Design review of a minibinder against a YbaY family lipoprotein

The starting design was a 94-residue minibinder with several strands and a helix near its C-terminus, and the model could not settle on where it sat. Its target was a YbaY family lipoprotein from an unclassified Isoptericola, possibly a single domain of that protein.

Target sequence: MRVHARVFAADGAVPTPGASVTVRVLDVSRADASSVRLAETSRDVDAVDGPDGGVVVDLDLTAPDPRADCAVAAHVDVDGSGDVTPGDLVTVQHVGLDLGADEQTLDVPVRRVAG

Starting design: GRLNFGNESSYESGEYEFFFTPLSGDEEDLEGGSSTHIAIFVRDEDSDEIDLLFRATIKDGTLTLTDENNTYTFPLPKSIDELVEALEEILEQQ

A model of the two together, with the target as the first chain:
Amino acid sequence: MRVHARVFAADGAVPTPGASVTVRVLDVSRADASSVRLAETSRDVDAVDGPDGGVVVDLDLTAPDPRADCAVAAHVDVDGSGDVTPGDLVTVQHVGLDLGADEQTLDVPVRRVAG
Amino acid sequence: GRLNFGNESSYESGEYEFFFTPLSGDEEDLEGGSSTHIAIFVRDEDSDEIDLLFRATIKDGTLTLTDENNTYTFPLPKSIDELVEALEEILEQQ
């Protein structure tokens, strides 16, 4: 399964070039265990990324169980800490995966962390 | 255990809206993903801004919430509604 995640800021801001965008696909269906990371890809933001401030991150994964519950999460790490810190952008919505698709494009909105 | 967040984007309790999002990768849980790292964000109903409220770790049926100054440790709530109620109570006691 191939996923094209278009990561974009809900307020229209473009992530700063040089920031790192990480996208993860997680199987979150198991009640008695931690989430399972199905895929993870990171890339740096370029000054020319996205026509309107979106960053496309491509992921490839083994097709999940069609009965699984899978979430897509994005983190724009502006300071290189690897943690969620003020100024970063993160997914705060459930972004579902179409488990029946061989290829799909998903809009993955992110919001800036205050503080 | 693990909390099931379902397909909801957020959870409301009182005048707050809570958001739960996976943090960085789980590379340190080498024996099959024994811990989960989640960021908990809060939005007041009158605001469009989200704030990082806690980093949460779920391991061996224990929920640990940390912020810059505090650490709270609980048995893992059995539902997201119980967790959200506990978060609201913490905010009210600030």

Every structure and outcome here was computed rather than measured, with binding judged by how well each modelled interface was rated. Each design was made from, and compared with, the template, meaning the best design up to that point. Mutations always refer to the binder.

1. R2W + F41Y changed a loop arginine and a third-strand phenylalanine, neither with definable contacts while the template was unplaced. Predicted binding was about unchanged, and the pair was not kept. Tyr41 lay against the target's Val90, while Trp2 found no lasting partner.

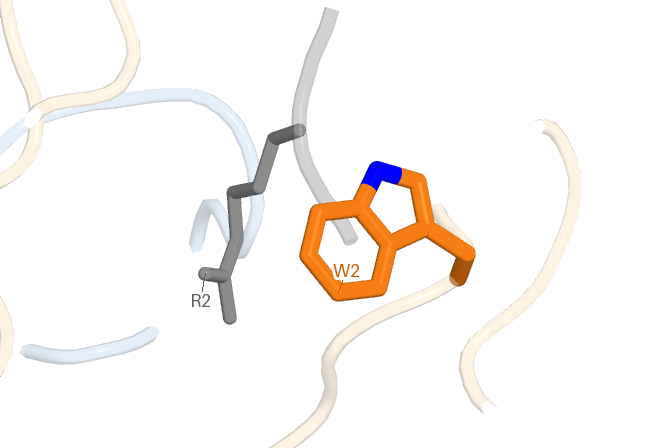
R2W, with the old binder laid onto the new pose and no target residue near enough to draw; close-ups show old side chains in gray, new ones in orange and target residues in blue. Throughout, dashed lines are the polar contacts of just the one model drawn; some don't hold up in repeat predictions, and the text doesn't count them.

2. N7F put an aromatic ring in place of a loop asparagine with no assignable contacts. By the model, this design was no more likely to bind, and the template stayed. The placement remained uncertain, so no contact could be credited to Phe7.

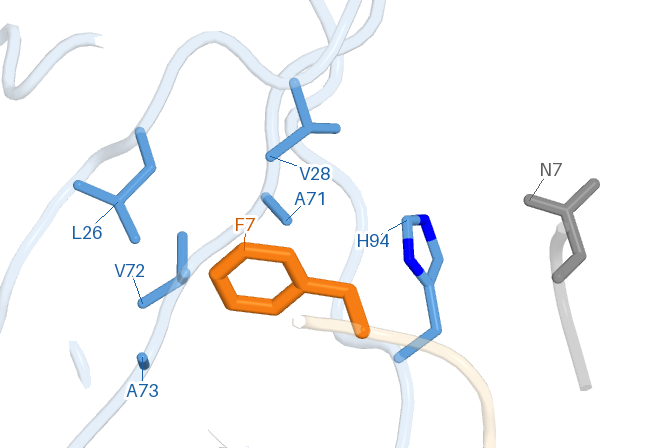
N7F with the target's Leu26, Val28, Ala71, Ala73 and His94, the old binder laid onto the new pose.

3. D26E lengthened an acidic loop side chain, also without known partners. Expected binding stayed about level, and the mutation was dropped. The same charge with a slightly longer reach left the binder unplaced.

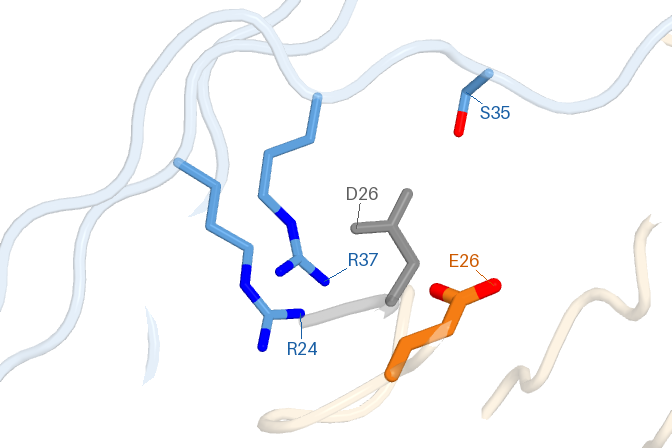
D26E with the target's Arg24, Ser35 and Arg37.

4. N7T returned to the unplaced Asn7 with a small, branched polar residue. The prediction hardly moved, so the template was retained. Thr7 made no consistent contact with the target.

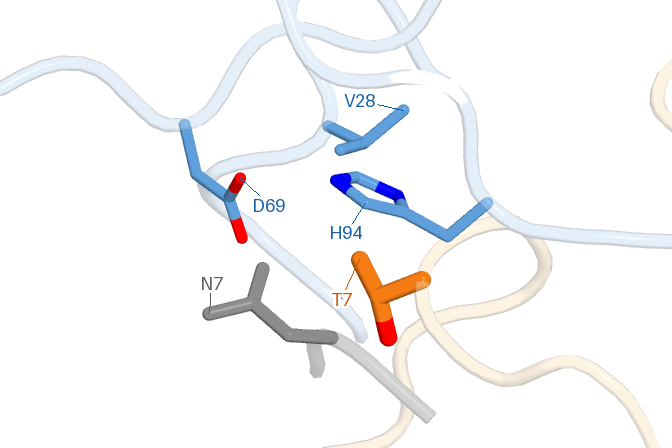
N7T with the target's Val28, Asp69 and His94.

5. E27A + R55A trimmed two charged side chains, in a loop and the fourth strand, whose contacts were undefined. The design was less likely to bind, by the model, and was set aside. It too lacked a reliable placement, so contacts could not explain the decline or assign it to either mutation.

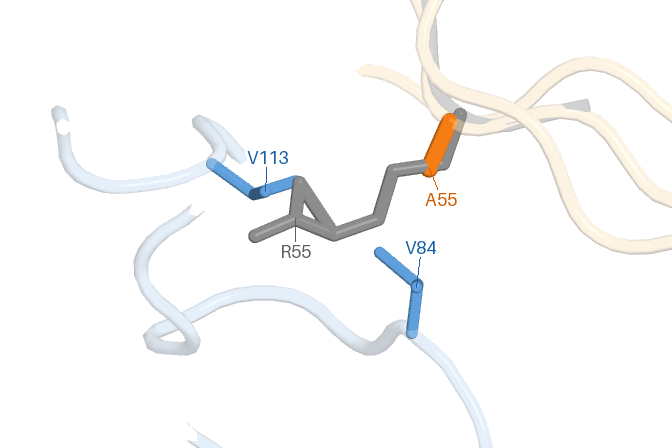
R55A with the target's Val84 and Val113, the old binder laid onto the new pose.

6. S24P replaced a loop serine that had no established partner. This design was predicted to bind more tightly and became the template. The binder now had a defined position, with Pro24 resting against the target's His75 and Val84. Proline offers a small nonpolar ring and restricts the backbone, so it may have both filled that patch and steadied the loop.

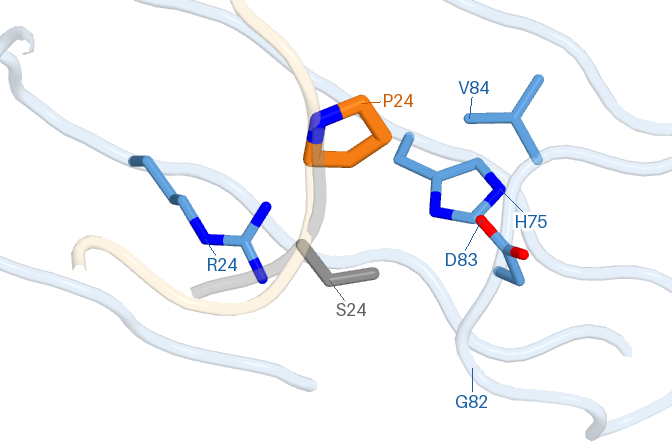
S24P with the target's Arg24, His75, Asp83 and Val84.

7. E49R + I50R altered the approach to the fourth strand. Glu49 had touched the target's Ala114, while Ile50 had lain against Arg111, Arg112 and Val113 and shared a backbone hydrogen bond with Ala114. A much weaker binder was expected, and the pair was rejected. The model could no longer place the binder reliably. Repulsion from the target's arginines and loss of the isoleucine's packing were both plausible causes, but the mutations were not separated.

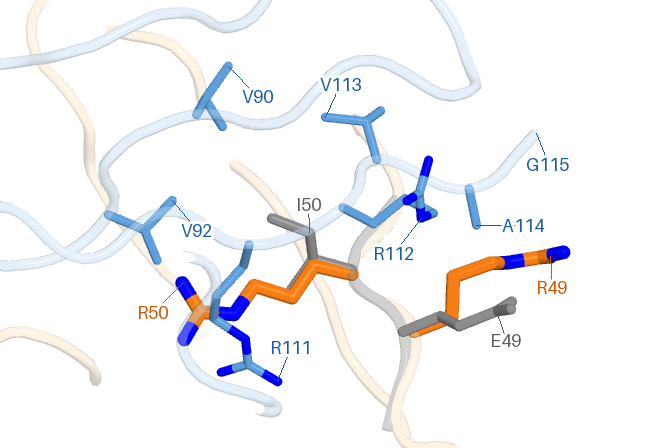
E49R + I50R with the target's Val90, Val92 and Arg111 to Gly115, the variant laid onto the earlier design's pose.

8. L23K put a positive charge on the second strand, where Leu23 had only grazed the target's Arg24. The design was about as likely to bind as the template, by the model, and was not adopted. The binder shifted, Lys23 formed a salt bridge with the target's Asp83, and Ile50 gained a backbone hydrogen bond to the target's Arg112. Surface salt bridges compete with water, which may be why the new pairing brought no net benefit.

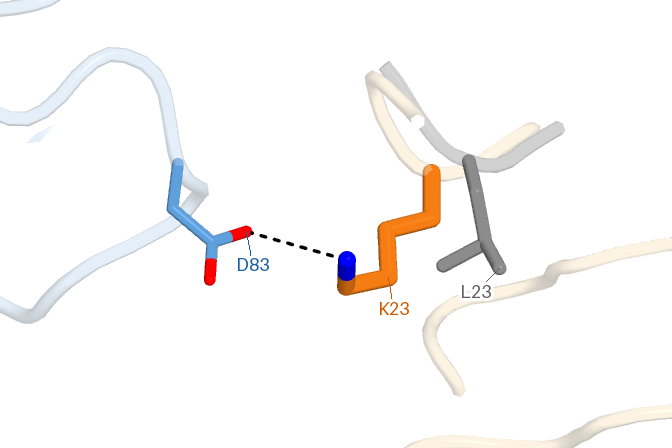
L23K with the target's Asp83.

9. I50V + L52I made two conservative changes in the fourth strand. Ile50 had lain along the target's Arg111 to Ala114, and Leu52 had brushed Val84 and Val113. Predicted affinity was essentially the same, and the template stood. Val50 contacted the target's Val92, Arg111 and Val113, with backbone hydrogen bonds to Arg112 and Ala114, while Ile52 settled against Val84 and Val113. Elsewhere, the binder's Asp29 gained a salt bridge to Arg37. This valine-rich surface apparently accepted similar aliphatic shapes about equally.

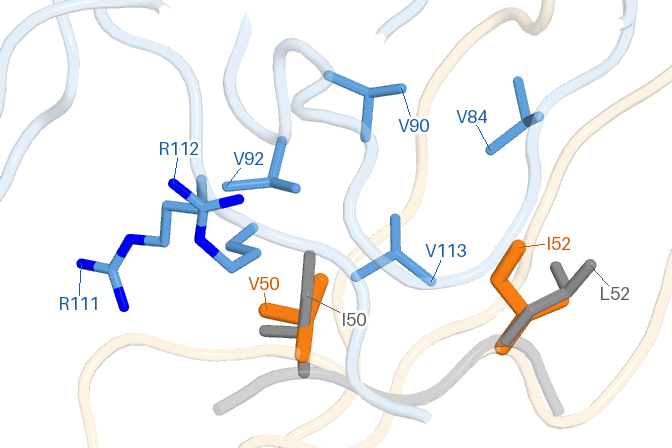
I50V + L52I with the target's Val84, Val90, Val92, Arg111, Arg112 and Val113.

10. E8F + F18Y changed a loop glutamate and a second-strand phenylalanine, neither of which had kept regular contact with the target. The result was expected to be a far stronger binder, and both mutations joined Pro24 in the template. Phe8 nestled against the target's Ala71, Ala73, Thr91, Val92, Gln93 and His94, whereas Tyr18 stayed out of steady contact. As the binder shifted, its Asn4 and Asn7 met the target's Ala31 and Val28, and Phe5 formed a backbone hydrogen bond with Ala31. The binder's Arg2, Thr21 and Phe41 each gave up a contact. The small alanine side chains probably left room for a ring to bury itself, making Phe8 the likelier source of the gain, although it was not tested alone.

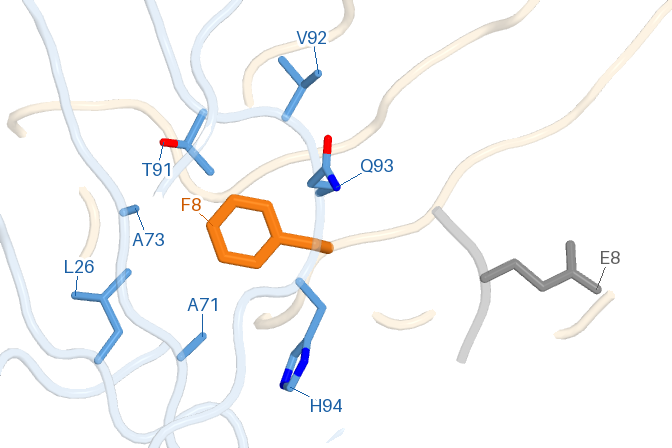
E8F with the target's Leu26, Ala71, Ala73 and Thr91 to His94, the old binder laid onto the new pose.

11. G6N added a side chain to a loop glycine whose backbone had hydrogen bonded to that of the target's Ala33. Binding was predicted to weaken, so Gly6 stayed. Asn6 touched the target's Val28 and Ser35 and hydrogen bonded to the backbone of Arg30 and Ala33. Despite these and other new contacts, the binder's Phe5, Glu27 and Glu28 lost hydrogen bonds to Ala31, Ser35 and Arg37, respectively. Glycine may have allowed a close backbone fit that a side chain disturbed.

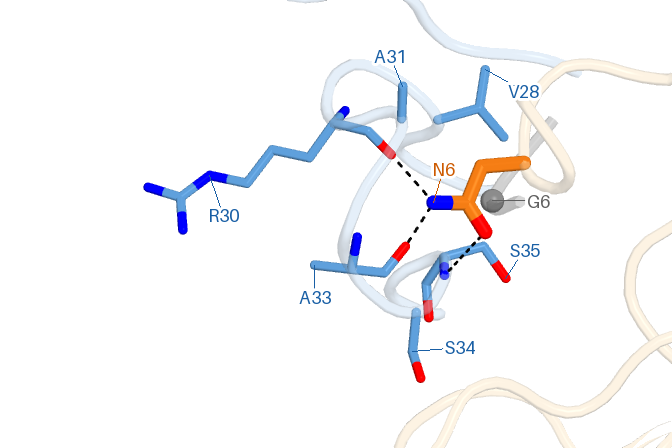
G6N with the target's Val28, Arg30, Ala31, Ala33, Ser34 and Ser35.

12. I90L swapped isomers in the helix, where Ile90 had no persistent target contact. The model made this design less likely to bind, and it was discarded. Leu90 was also out of contact, but the binder's Thr36 lost its hydrogen bond to the backbone of the target's Ser34. Altered packing within the binder was a possible cause, though the contacts did not establish one.

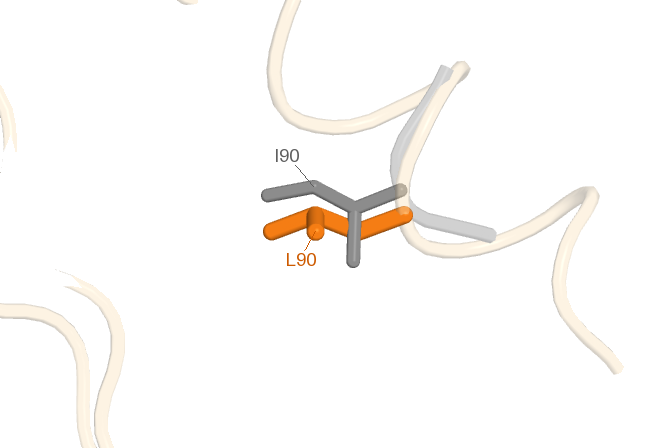
I90L, with no target residue near enough to draw.

13. L53I moved a side-chain branch closer to the fourth strand's backbone, at a residue without a regular target partner. A weaker binder was expected, and Leu53 was retained. Ile53 made no steady contact either, yet the binder's acidic loop rearranged. Glu27 lost contacts with the target's Arg24 and Ser35, Glu28 traded packing against Val36 for backbone bonds to Ser35 and Arg37, and Asp29 paired with Arg37. The effect appeared to be indirect.

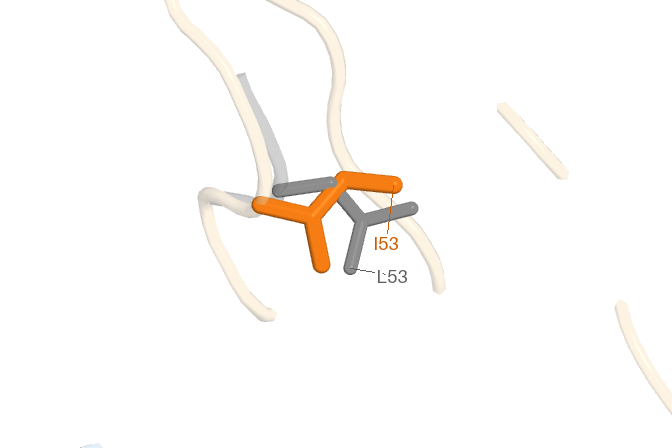
L53I, with no target residue near enough to draw.

14. G25P placed a second proline directly after Pro24, where glycine had lightly touched the target's Arg24 and Arg37. This design was predicted to bind much more weakly and was not carried forward. Pro25 only skimmed the target's Ser35, while the binder's Thr21, Pro22 and Pro24 lost their packing against Val92, Leu26 and Val84, respectively. The loop probably needed a backbone shape here that glycine could adopt and proline could not.

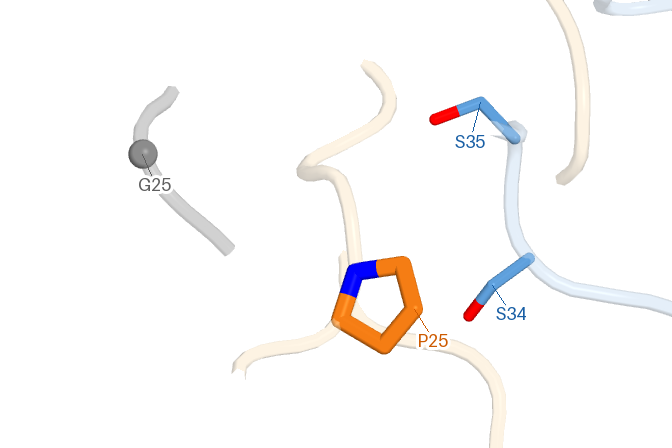
G25P with the target's Ser34 and Ser35, the old binder laid onto the new pose.

15. G6N + E49D combined the earlier asparagine with a shorter acid. Gly6 had been backbone bonded to the target's Ala33, and Glu49 had rested against Arg112 and Ala114. Predicted affinity fell, leaving the template in place. Asn6 made the same contacts as before, and Phe5 and Glu28 again lost their hydrogen bonds. Asp49 formed a salt bridge with the target's Arg112 but also came near the like-charged Asp11. Since G6N alone had been unfavorable, it could have accounted for the decline, which E49D did not rescue.

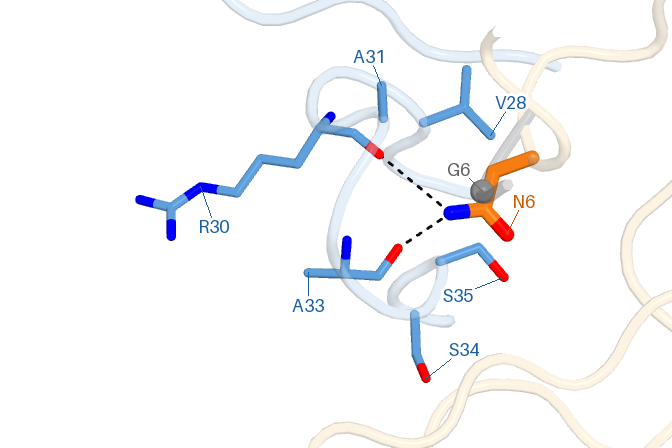
G6N with the target's Val28, Arg30, Ala31 and Ala33 to Ser35.

16. F8R exchanged the ring lodged among the target's Ala71, Ala73 and Thr91 to His94 for a long, charged side chain. By the model, binding became far less likely, and Phe8 was kept. Arg8 made only glancing contact with the target's Val92, and the binder's Phe5, Thr21 and Glu27 lost contacts too. A new salt bridge from its Arg55 to the target's Asp83 did not compensate. Because Tyr18 was still present, this supported Phe8 as an anchor, in a site seemingly unsuited to either charged residue tried.

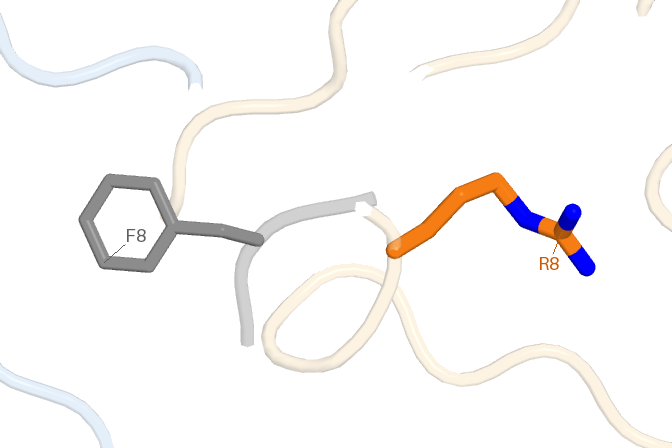
F8R, with the old binder laid onto the new pose and no target residue near enough to draw.

17. I50W enlarged the residue that had packed against the target's Arg111 and Val113 and made backbone hydrogen bonds with Arg112 and Ala114. The model anticipated a much weaker binder, so the mutation was rejected. The binder's position became uncertain again. Given that valine had been tolerated in design 9, tryptophan was probably too bulky to let the two backbones pair.

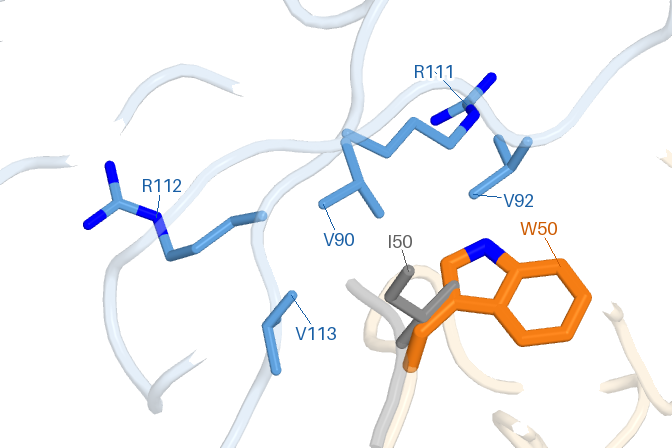
I50W with the target's Val90, Val92, Arg111, Arg112 and Val113.

18. L52S substituted a small polar residue for the leucine lying against the target's Val84. Much weaker binding was predicted, and the template was unchanged. Ser52 made no lasting contact, and although the binder's Leu53 reached Val84 instead, its Glu27 lost contacts with the target's Arg24, Leu26 and Ser35. As isoleucine had been accepted here in design 9, the position seemed to need nonpolar bulk.

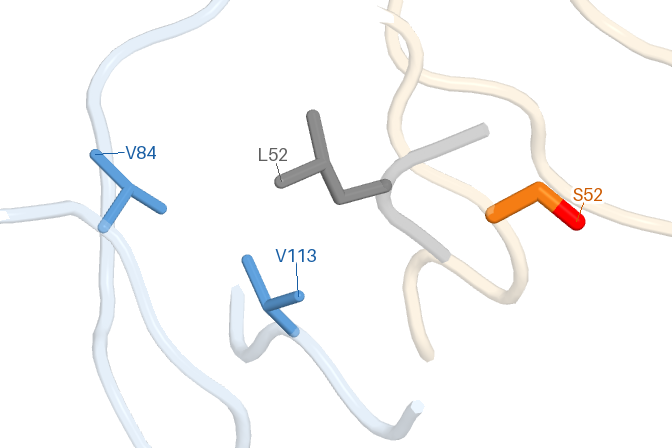
L52S with the target's Val84 and Val113.

The best design overall was design 10, carrying E8F + F18Y + S24P. It had a confidently modelled interface and was far more likely to bind than the starting design, by the model.

Final design: GRLNFGNFSSYESGEYEYFFTPLPGDEEDLEGGSSTHIAIFVRDEDSDEIDLLFRATIKDGTLTLTDENNTYTFPLPKSIDELVEALEEILEQQ

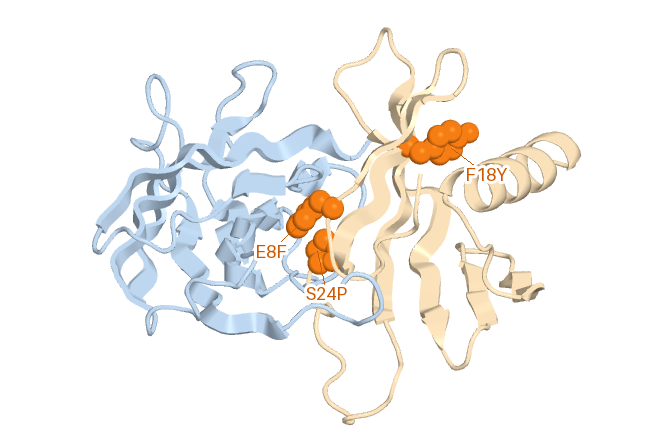
The whole final complex, with the target in pale blue, the binder in pale orange and the side chains that differ from the start as orange spheres.

The predictions favored a binder that covered the target's nonpolar strand surface with well-fitted side chains. The clearest preference was for an aromatic ring at binder position 8, against the target's Ala71, Ala73 and Thr91 to His94, followed by proline at 24, against His75 and Val84. Position 50 suited a compact aliphatic residue that let its backbone pair with the target's Arg112 and Ala114, and position 52 a leucine-sized one beside Val84. The binder's Phe19 and Phe41 also covered the target's valines, although their importance was not isolated.

Around this core, the predictions favored glycine at binder positions 6 and 25, which apparently preserved the fit of the loops. The binder's Phe5 and Gly6 paired with the backbone of the target's Ala31 and Ala33, and its Glu27 formed salt bridges with Arg24 and Arg37. The changes to avoid, by the model, were charge at 8, bulk at 50, arginines at 49 and 50 together, a small polar residue at 52, asparagine at 6 and proline at 25. Added salt bridges gave no evident predicted advantage, and even conservative swaps without target contact, at 53 and 90, lowered the predicted likelihood of binding.